# Fitting a helical minibinder to a Vibrio antiterminator

The target was a transcriptional antiterminator from Vibrio, or possibly one domain of it: MISCDKYDFIELACLFKLKVSLAMLSGEQIEGVAHNTKIGADRVEYLILTHWVVDETDAKETAVRLDDIHTMSAKTPNPHFTTIHINDV

The starting design was a minibinder of 79 residues: GEEIEKLIEELLKDPDAVYEFRRELLYHYPGSPEKLKIRKIFVKPAIEGKSKEKIREALEEVFSEFPEKAIEIAKKVLQ

Predicted starting complex, target first:
Amino acid sequence: MISCDKYDFIELACLFKLKVSLAMLSGEQIEGVAHNTKIGADRVEYLILTHWVVDETDAKETAVRLDDIHTMSAKTPNPHFTTIHINDV
Amino acid sequence: GEEIEKLIEELLKDPDAVYEFRRELLYHYPGSPEKLKIRKIFVKPAIEGKSKEKIREALEEVFSEFPEKAIEIAKKVLQ
Repeated sequence: MISCDKYDFIELACLFKLKVSLAMLSGEQIEGVAHNTKIGADRVEYLILTHWVVDETDAKETAVRLDDIHTMSAKTPNPHFTTIHINDV
Repeated sequence: GEEIEKLIEELLKDPDAVYEFRRELLYHYPGSPEKLKIRKIFVKPAIEGKSKEKIREALEEVFSEFPEKAIEIAKKVLQ
């Protein structure tokens, strides 16, 4: 279960529409603007990112499982956080 | 009323219960103006420094704005 403090910063990122970079437990890195949080029908929690894809005019949404995120780093400067550890490797 | 005060006090005893209450309430209102209001209410303690008093104020505001759903969810979380 993700701790309350980590969830608070995810919600803060969504509130302020911060651009974030997610280091995934897989080693993959995903970048985008924190758009919203969502719980799926399987009761799995997601962070919805929007991002611009080359050769497209509209932003795309990517749903990222919260349990798959190692760290979230703010790309938008802000007074609240720089990097939050979500899940341990 | 008295029921709401008791529910708030029970939630405040356990930070995990407050977290679960907030999560269930936020997900009840997906993609809506209510979700934005709830998010603003609960992010305020995270910004201003989390204290029992600030979390209580957030809970009181949520129970005032969404009394029926907040009561329902609080009872489910505390059962």

The site centred on a helical stretch of the target carrying acidic Asp5, Asp8 and Glu11 among the more hydrophobic Cys4, Tyr7, Phe9, Leu12, Leu15 and Phe16. Beside it lay the target's strand residues Asn36 to Ile39, Arg43 and Glu45, and a loop residue, His80.

All structures and outcomes here were predicted by computer, and none was verified by experiment. A script made each candidate by mutating the template, meaning the best design so far, and mutations were carried forward only when their candidate became the new template.

## 1. Positions 19, 23 and 27

The first candidate changed binder tyrosine 19 to isoleucine, arginine 23 to methionine and tyrosine 27 to glutamine. Tyr19 had rested against target Met1, Cys4 and Tyr7, and Arg23 had formed a salt bridge with target Glu45. Tyr27 had lain along target Thr37 to Ile39 and hydrogen-bonded to Glu45.

Predicted affinity was lower, and the binder could not be placed reliably. Losing the aromatic rings or the links to Glu45 may have mattered, but the effects could not be separated.

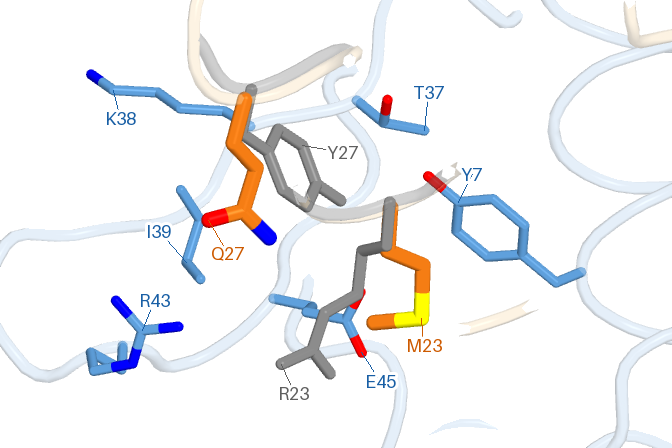
Arginine 23 to methionine and tyrosine 27 to glutamine on the template's pose, with old side chains gray, new ones orange, and target residues including Ile39, Arg43 and Glu45 blue. Only one of the repeated predictions is pictured each time, with dashes for its possible hydrogen bonds; the text follows the consensus of the predictions, so the two can differ.

## 2. Position 50

Binder lysine 50, in a loop, was changed to leucine. The lysine had made salt bridges with target Asp5 and Asp8.

This candidate scored below the template, and its position on the target was uncertain. Leucine has no charge to offer the aspartates, which probably explained the loss.

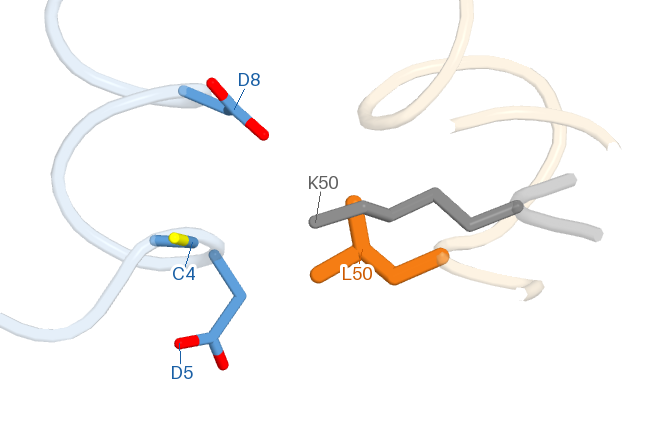
Lysine 50 to leucine, beside target Cys4, Asp5 and Asp8.

## 3. Position 39

In the binder's third helix, arginine 39 was mutated to asparagine. The arginine had paired with target Glu11, leaned against Cys14 and Leu15, and hydrogen-bonded to Asn36 and Thr37.

The calculation disfavored the change and gave no dependable binding mode. Asparagine, short and neutral, presumably could not span the target's helix and strand as arginine had.

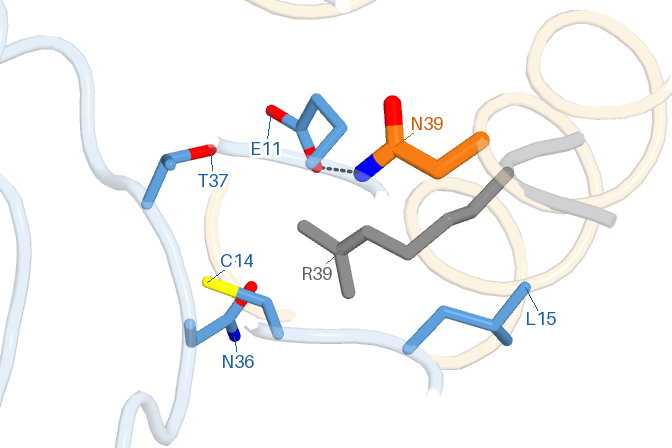
Arginine 39 to asparagine, with target Glu11, Cys14, Leu15, Asn36 and Thr37.

## 4. Position 19

This mutation took tyrosine 19, in the binder's second helix, to tryptophan. The tyrosine had touched target Met1, Cys4 and Tyr7.

The candidate was predicted to bind more tightly and became the template. Trp19 stayed against target Cys4 and Tyr7 but no longer met Met1. It gained no new partner, so the benefit may have come from a broader ring covering the same patch better.

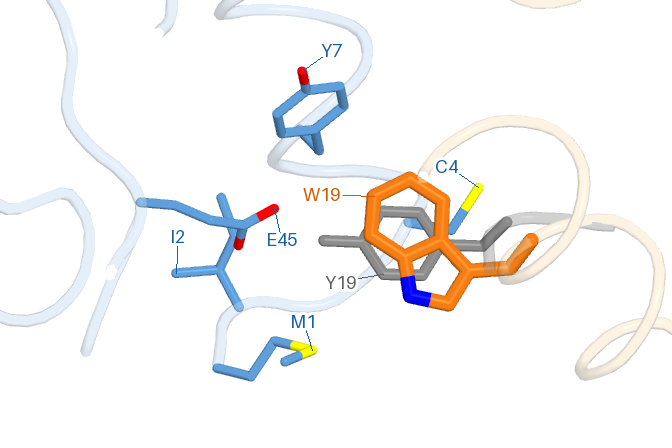
Tyrosine 19 to tryptophan, near target Met1, Cys4 and Tyr7.

## 5. Position 43

Binder valine 43 was changed to alanine. From the third helix, the valine had nestled among target Glu11, Leu12 and Leu15.

Predicted affinity was much lower, with no well-defined complex. Alanine's lone methyl group probably left a gap against the target's leucines.

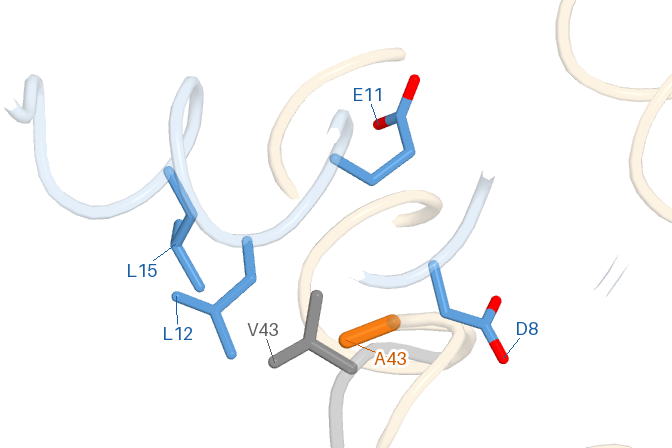
Valine 43 to alanine, overlaid on the template's pose with target Glu11, Leu12 and Leu15.

## 6. Positions 8, 29 and 64

Three binder mutations came together: isoleucine 8 to valine, tyrosine 29 to phenylalanine and serine 64 to glutamate. None of the original residues had consistently touched the target.

The result was a poorer predicted binder whose placement was unresolved. Interface contacts did not explain this, though an effect on the binder's own fold was possible.

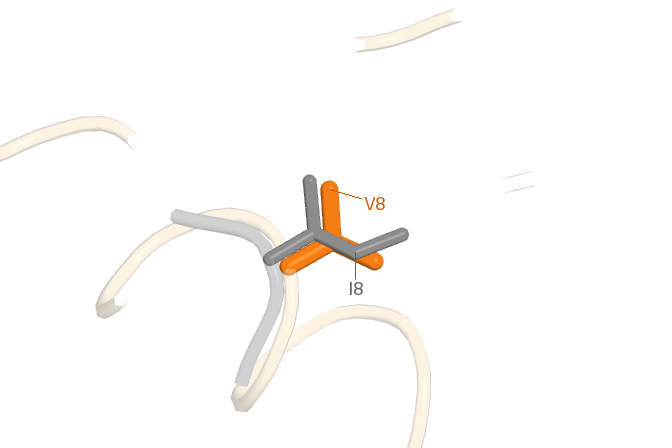
Isoleucine 8 to valine, with no target residue near enough to be drawn.

## 7. Position 50

Binder lysine 50, the partner of target Asp5 and Asp8, was this time changed to tyrosine.

The candidate scored far below the template and found no clear seat on the target. Tyrosine can donate a hydrogen bond, but like leucine it lacks the positive charge that this acidic spot seemed to need.

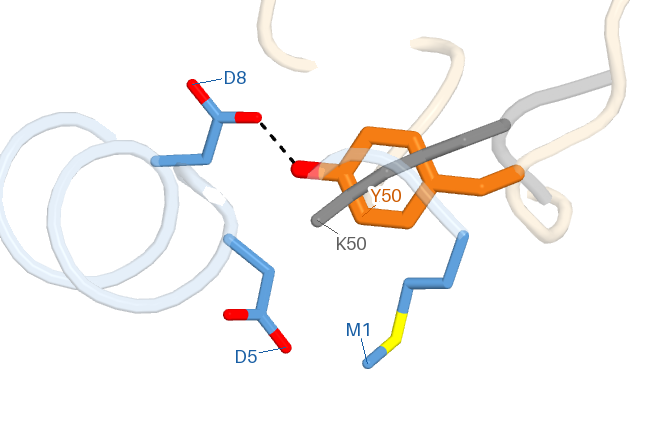
Lysine 50 to tyrosine, with target Met1, Asp5 and Asp8.

## 8. Positions 22, 27 and 50

This candidate changed binder arginine 22 to methionine, tyrosine 27 to tryptophan and lysine 50 to alanine. Arg22 had formed a salt bridge with target Asp8, Tyr27 had rested on target Ile39, and Lys50 had paired with target Asp5 and Asp8.

It was predicted to bind more weakly, in an arrangement too uncertain to read. Removing positive charge from around Asp8 was a plausible cause, while the tryptophan's own effect remained unknown.

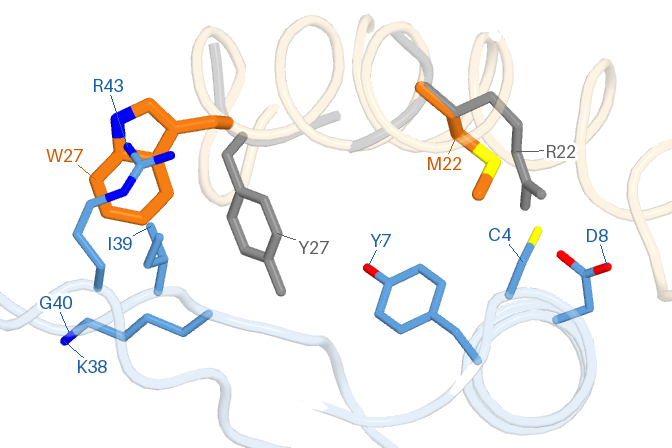
Tyrosine 27 to tryptophan and arginine 22 to methionine on the template's pose, with target Tyr7, Asp8, Ile39 and Arg43.

## 9. Positions 22, 26 and 39

Here the binder's mutations were arginine 22 to asparagine, leucine 26 to arginine and arginine 39 to tyrosine. Arg22 had paired with target Asp8, Leu26 had touched target Tyr7, and Arg39 had engaged target Glu11, Cys14, Leu15 and Asn36.

The calculation strongly disfavored the combination and yielded no trustworthy contacts. Any of the three could have contributed, since two removed salt bridges and the other put a charge at a hydrophobic contact.

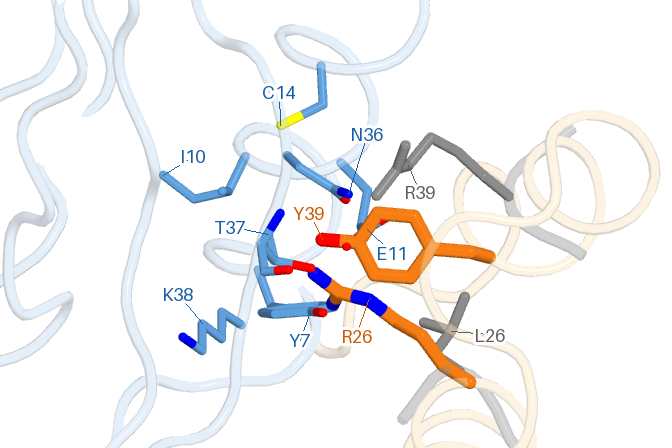
Arginine 39 to tyrosine and leucine 26 to arginine on the template's pose, with target Tyr7, Glu11, Cys14 and Asn36.

## 10. Positions 22, 36 and 50

The next candidate changed binder arginine 22 to glutamine, leucine 36 to methionine and lysine 50 to histidine. Arg22 and Lys50 had shared target Asp8, with the lysine also reaching Asp5, while Leu36 had only grazed target Leu15.

It was a much poorer predicted binder, without a settled orientation. Glutamine is neutral and histidine mostly so, suggesting that polarity could not replace charge, although no mutation was isolated.

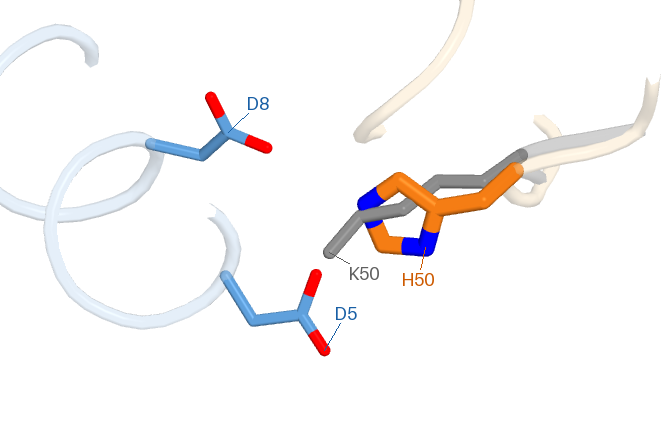
Lysine 50 to histidine, overlaid on the template's pose with target Asp5 and Asp8.

## 11. Position 22

Binder arginine 22 was mutated to proline. The arginine had reached from the second helix to pair with target Asp8.

Predicted affinity was far lower, and no reliable complex emerged. Proline cannot make the salt bridge and also tends to break helices, so either charge or shape could have been responsible.

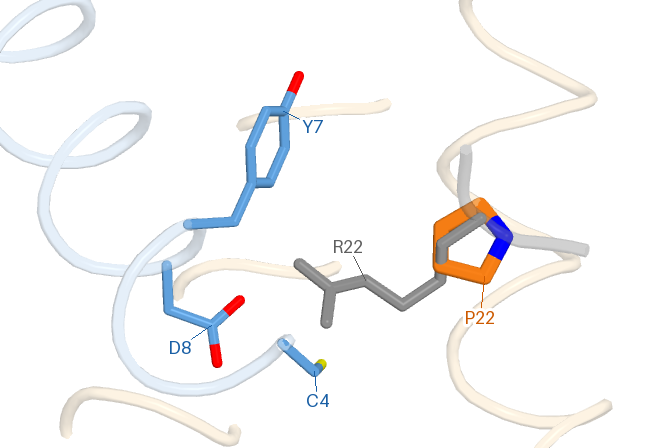
Arginine 22 to proline on the template's pose, beside target Cys4, Tyr7 and Asp8.

## 12. Position 30

Binder proline 30 was changed to serine. It sat in the loop after the second helix and had made no lasting contact with the target.

This candidate scored far above the template and replaced it. Ser30 only brushed target Lys38 and Ile39. Elsewhere, binder Lys35 settled against target Thr37, and binder Lys76 came near the similarly charged target Arg43. These contacts hardly explained so large a gain; removing the rigid proline may have let the loop fit the target's strand better.

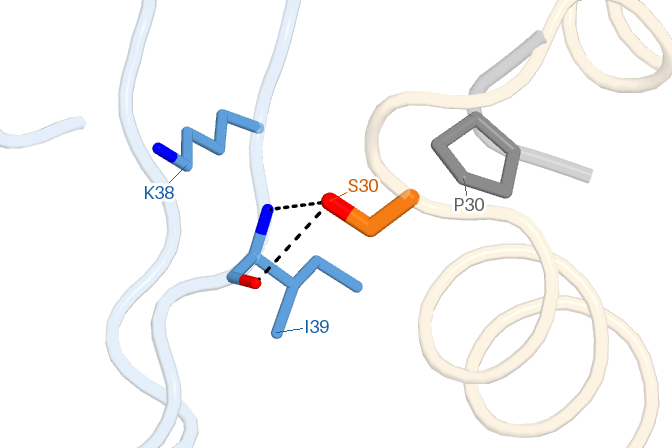
Proline 30 to serine, next to target Lys38 and Ile39.

## 13. Position 46

In the binder's third helix, alanine 46 was changed to lysine. The alanine had sat against target Asp8.

The candidate was predicted to bind much more weakly, and its placement was doubtful. Although the charges were complementary, the long side chain may have lacked room in this template.

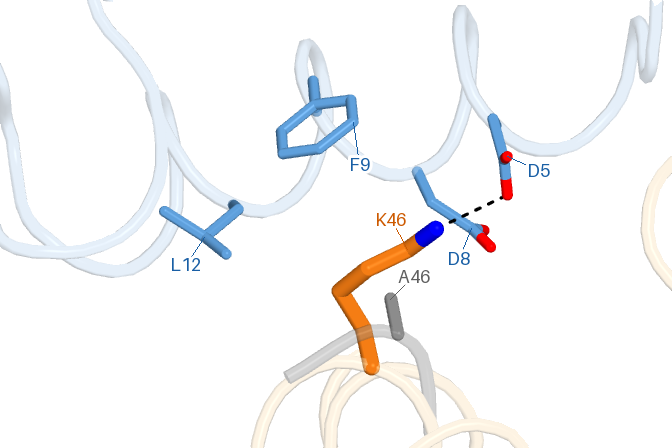
Alanine 46 to lysine, with target Asp5, Asp8, Phe9 and Leu12.

## 14. Position 46

Binder alanine 46, still against target Asp8, was next mutated to leucine.

The change was heavily disfavored by the calculation, leaving the binding mode undefined. A charged and a hydrophobic replacement had fared alike, which pointed to crowding in the helix as it then stood.

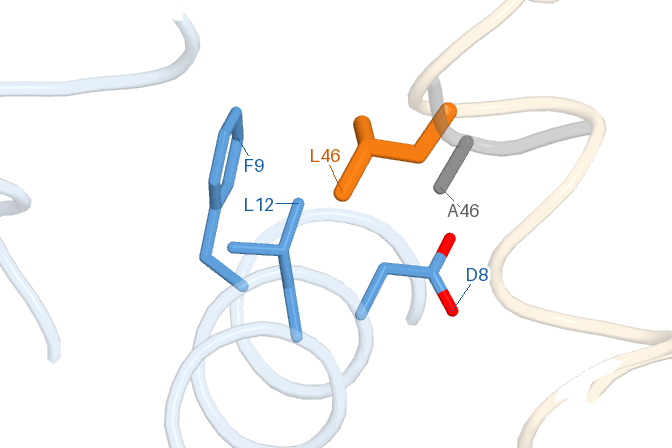
Alanine 46 to leucine, with target Asp8, Phe9 and Leu12.

## 15. Position 19

This mutation returned binder tryptophan 19 to tyrosine. In the current template, the tryptophan had covered target Ser3, Cys4 and Tyr7 and hydrogen-bonded to the backbone of Ile2.

The candidate scored far below the template. Tyr19 touched target Met1, Cys4 and Tyr7 and hydrogen-bonded to Glu45. Among other shifts, binder Arg23 bonded to the backbone of target Arg43, bringing like charges together, and binder Arg39 lost touch with target Cys14. The new hydrogen bonds apparently did not make up for the smaller ring.

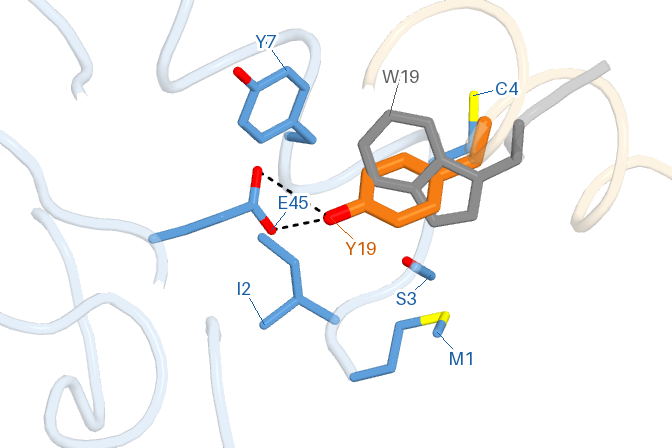
Tryptophan 19 to tyrosine, with target Met1 to Cys4, Tyr7 and Glu45.

## 16. Position 31

Binder glycine 31, a loop residue with no regular partner on the target, was changed to glutamate.

Predicted affinity was higher, and the mutation was carried forward. Glu31 made only glancing contact with target Lys38, while binder Lys35 traded contacts with target Thr37 for a hydrogen bond to Asn36. Attraction between the new acid and the target's lysine was a reasonable explanation.

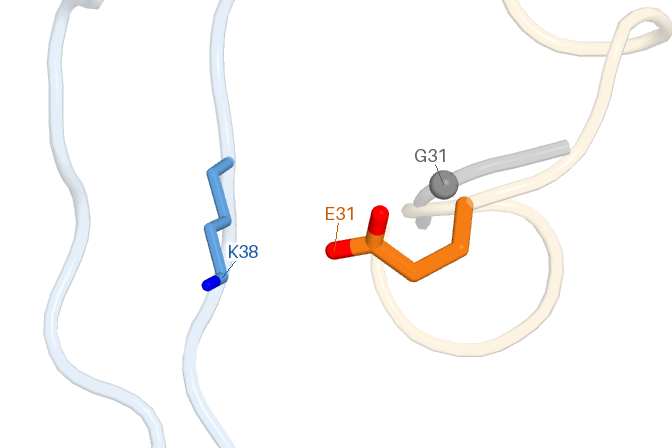
Glycine 31 to glutamate, beside target Lys38.

## 17. Positions 45, 46 and 47

Three neighbours in the binder's third helix changed together: proline 45 to alanine, alanine 46 to lysine and isoleucine 47 to leucine. Pro45 had made no persistent target contact, Ala46 had touched target Asp8, and Ile47 had met target Leu12, Phe16 and His80.

The calculation favored this candidate, making it the template. Ala45 stayed out of the interface, Lys46 stretched across target Asp8, Phe9 and Leu12, and Leu47 kept target Phe16 and His80. Binder Lys50 also came to rest against target Asp8.

Lys46 had been strongly disfavored alone, so context seemed to matter. Removing the proline or reshaping position 47 may have made room for it, though the template had also gained Glu31 in the meantime. No single mutation could take the credit.

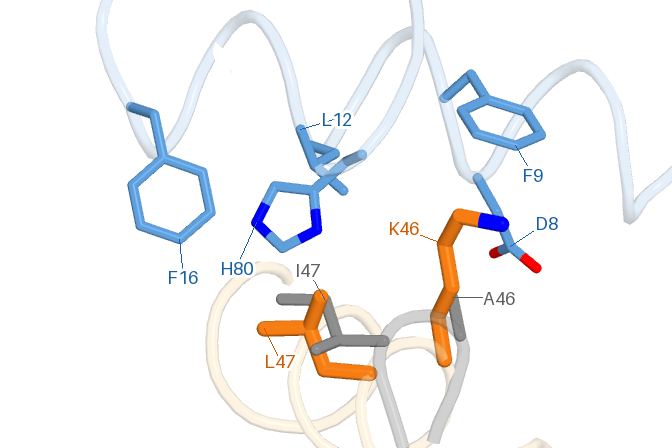
Isoleucine 47 to leucine and alanine 46 to lysine, with target Asp8, Phe9, Leu12, Phe16 and His80.

## 18. Position 19

On the new template, binder tryptophan 19 was again changed to tyrosine. The tryptophan had lain against target Ser3, Cys4 and Tyr7.

The candidate was a poorer predicted binder. Tyr19 kept those partners and added a hydrogen bond to the backbone of target Ile2. Binder Arg23 and Lys35 also gained hydrogen bonds, while Ser30 lost its bond to the backbone of target Ile39. As before, the larger ring seemed to matter more than added polar contacts.

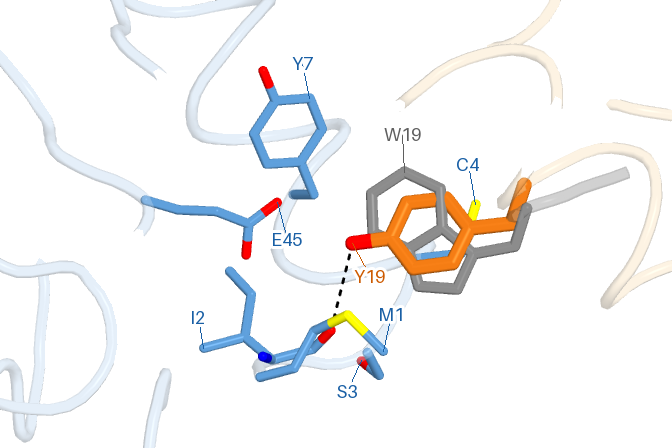
Tryptophan 19 to tyrosine, near target Ile2, Ser3, Cys4 and Tyr7.

## 19. Position 35

Binder lysine 35 was mutated to alanine. From the third helix, the lysine had hydrogen-bonded to target Asn36 and the backbone of Thr37.

This candidate was predicted to bind far more weakly. Ala35 had no stable contact with the target, and binder Lys46 lost target Leu12, although binder Glu31 drew closer to target Lys38. Lys35 had probably helped fasten the helix to the target's strand.

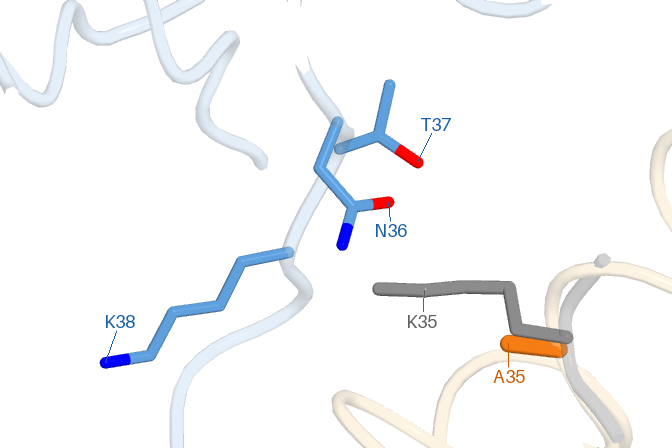
Lysine 35 to alanine, with target Asn36, Thr37 and Lys38.

## What this target wants from a binder

The best design was candidate 17, which scored far above the starting design: GEEIEKLIEELLKDPDAVWEFRRELLYHYSESPEKLKIRKIFVKAKLEGKSKEKIREALEEVFSEFPEKAIEIAKKVLQ

It carried tyrosine 19 to tryptophan, proline 30 to serine, glycine 31 to glutamate, proline 45 to alanine, alanine 46 to lysine and isoleucine 47 to leucine.

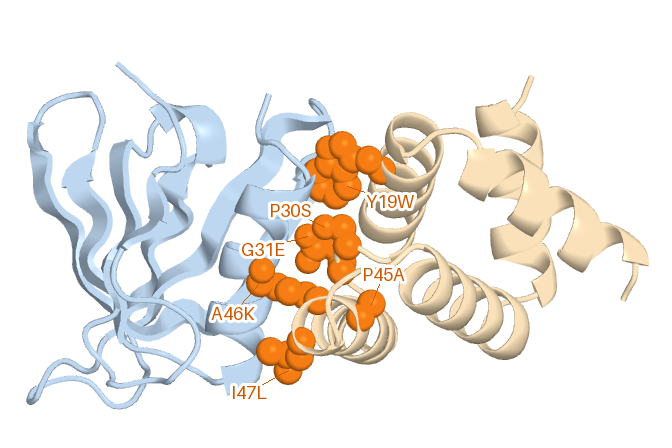
The final complex, with the target pale blue, the binder pale orange and side chains that differ from the start as orange spheres.

The predictions favored long, positive binder side chains facing the target's acidic helix: Arg22 at target Asp8, Lys50 at target Asp5 and Asp8, and Arg39 at target Glu11. Around these they favored hydrophobic cover, with tryptophan rather than tyrosine at position 19 over target Cys4 and Tyr7, and valine rather than alanine at 43 against target Leu12 and Leu15. Binder Leu26, Tyr27 and Leu47 added to that cover, though none was tested alone.

Along the target's strand, the calculation preferred polar partners. In the final model, binder Lys35 and Arg39 hydrogen-bonded to target Asn36 and Thr37, Ser30 bonded to the backbone of target Ile39, and Glu31 formed a salt bridge with target Lys38.

The predictions argued against neutralizing binder positions 22, 39 or 50, trimming 35 or 43 to alanine, and having proline at 22 or 30. They also disfavored enlarging position 46 on its own: lysine there was favored only in a design that also carried Ala45 and Leu47.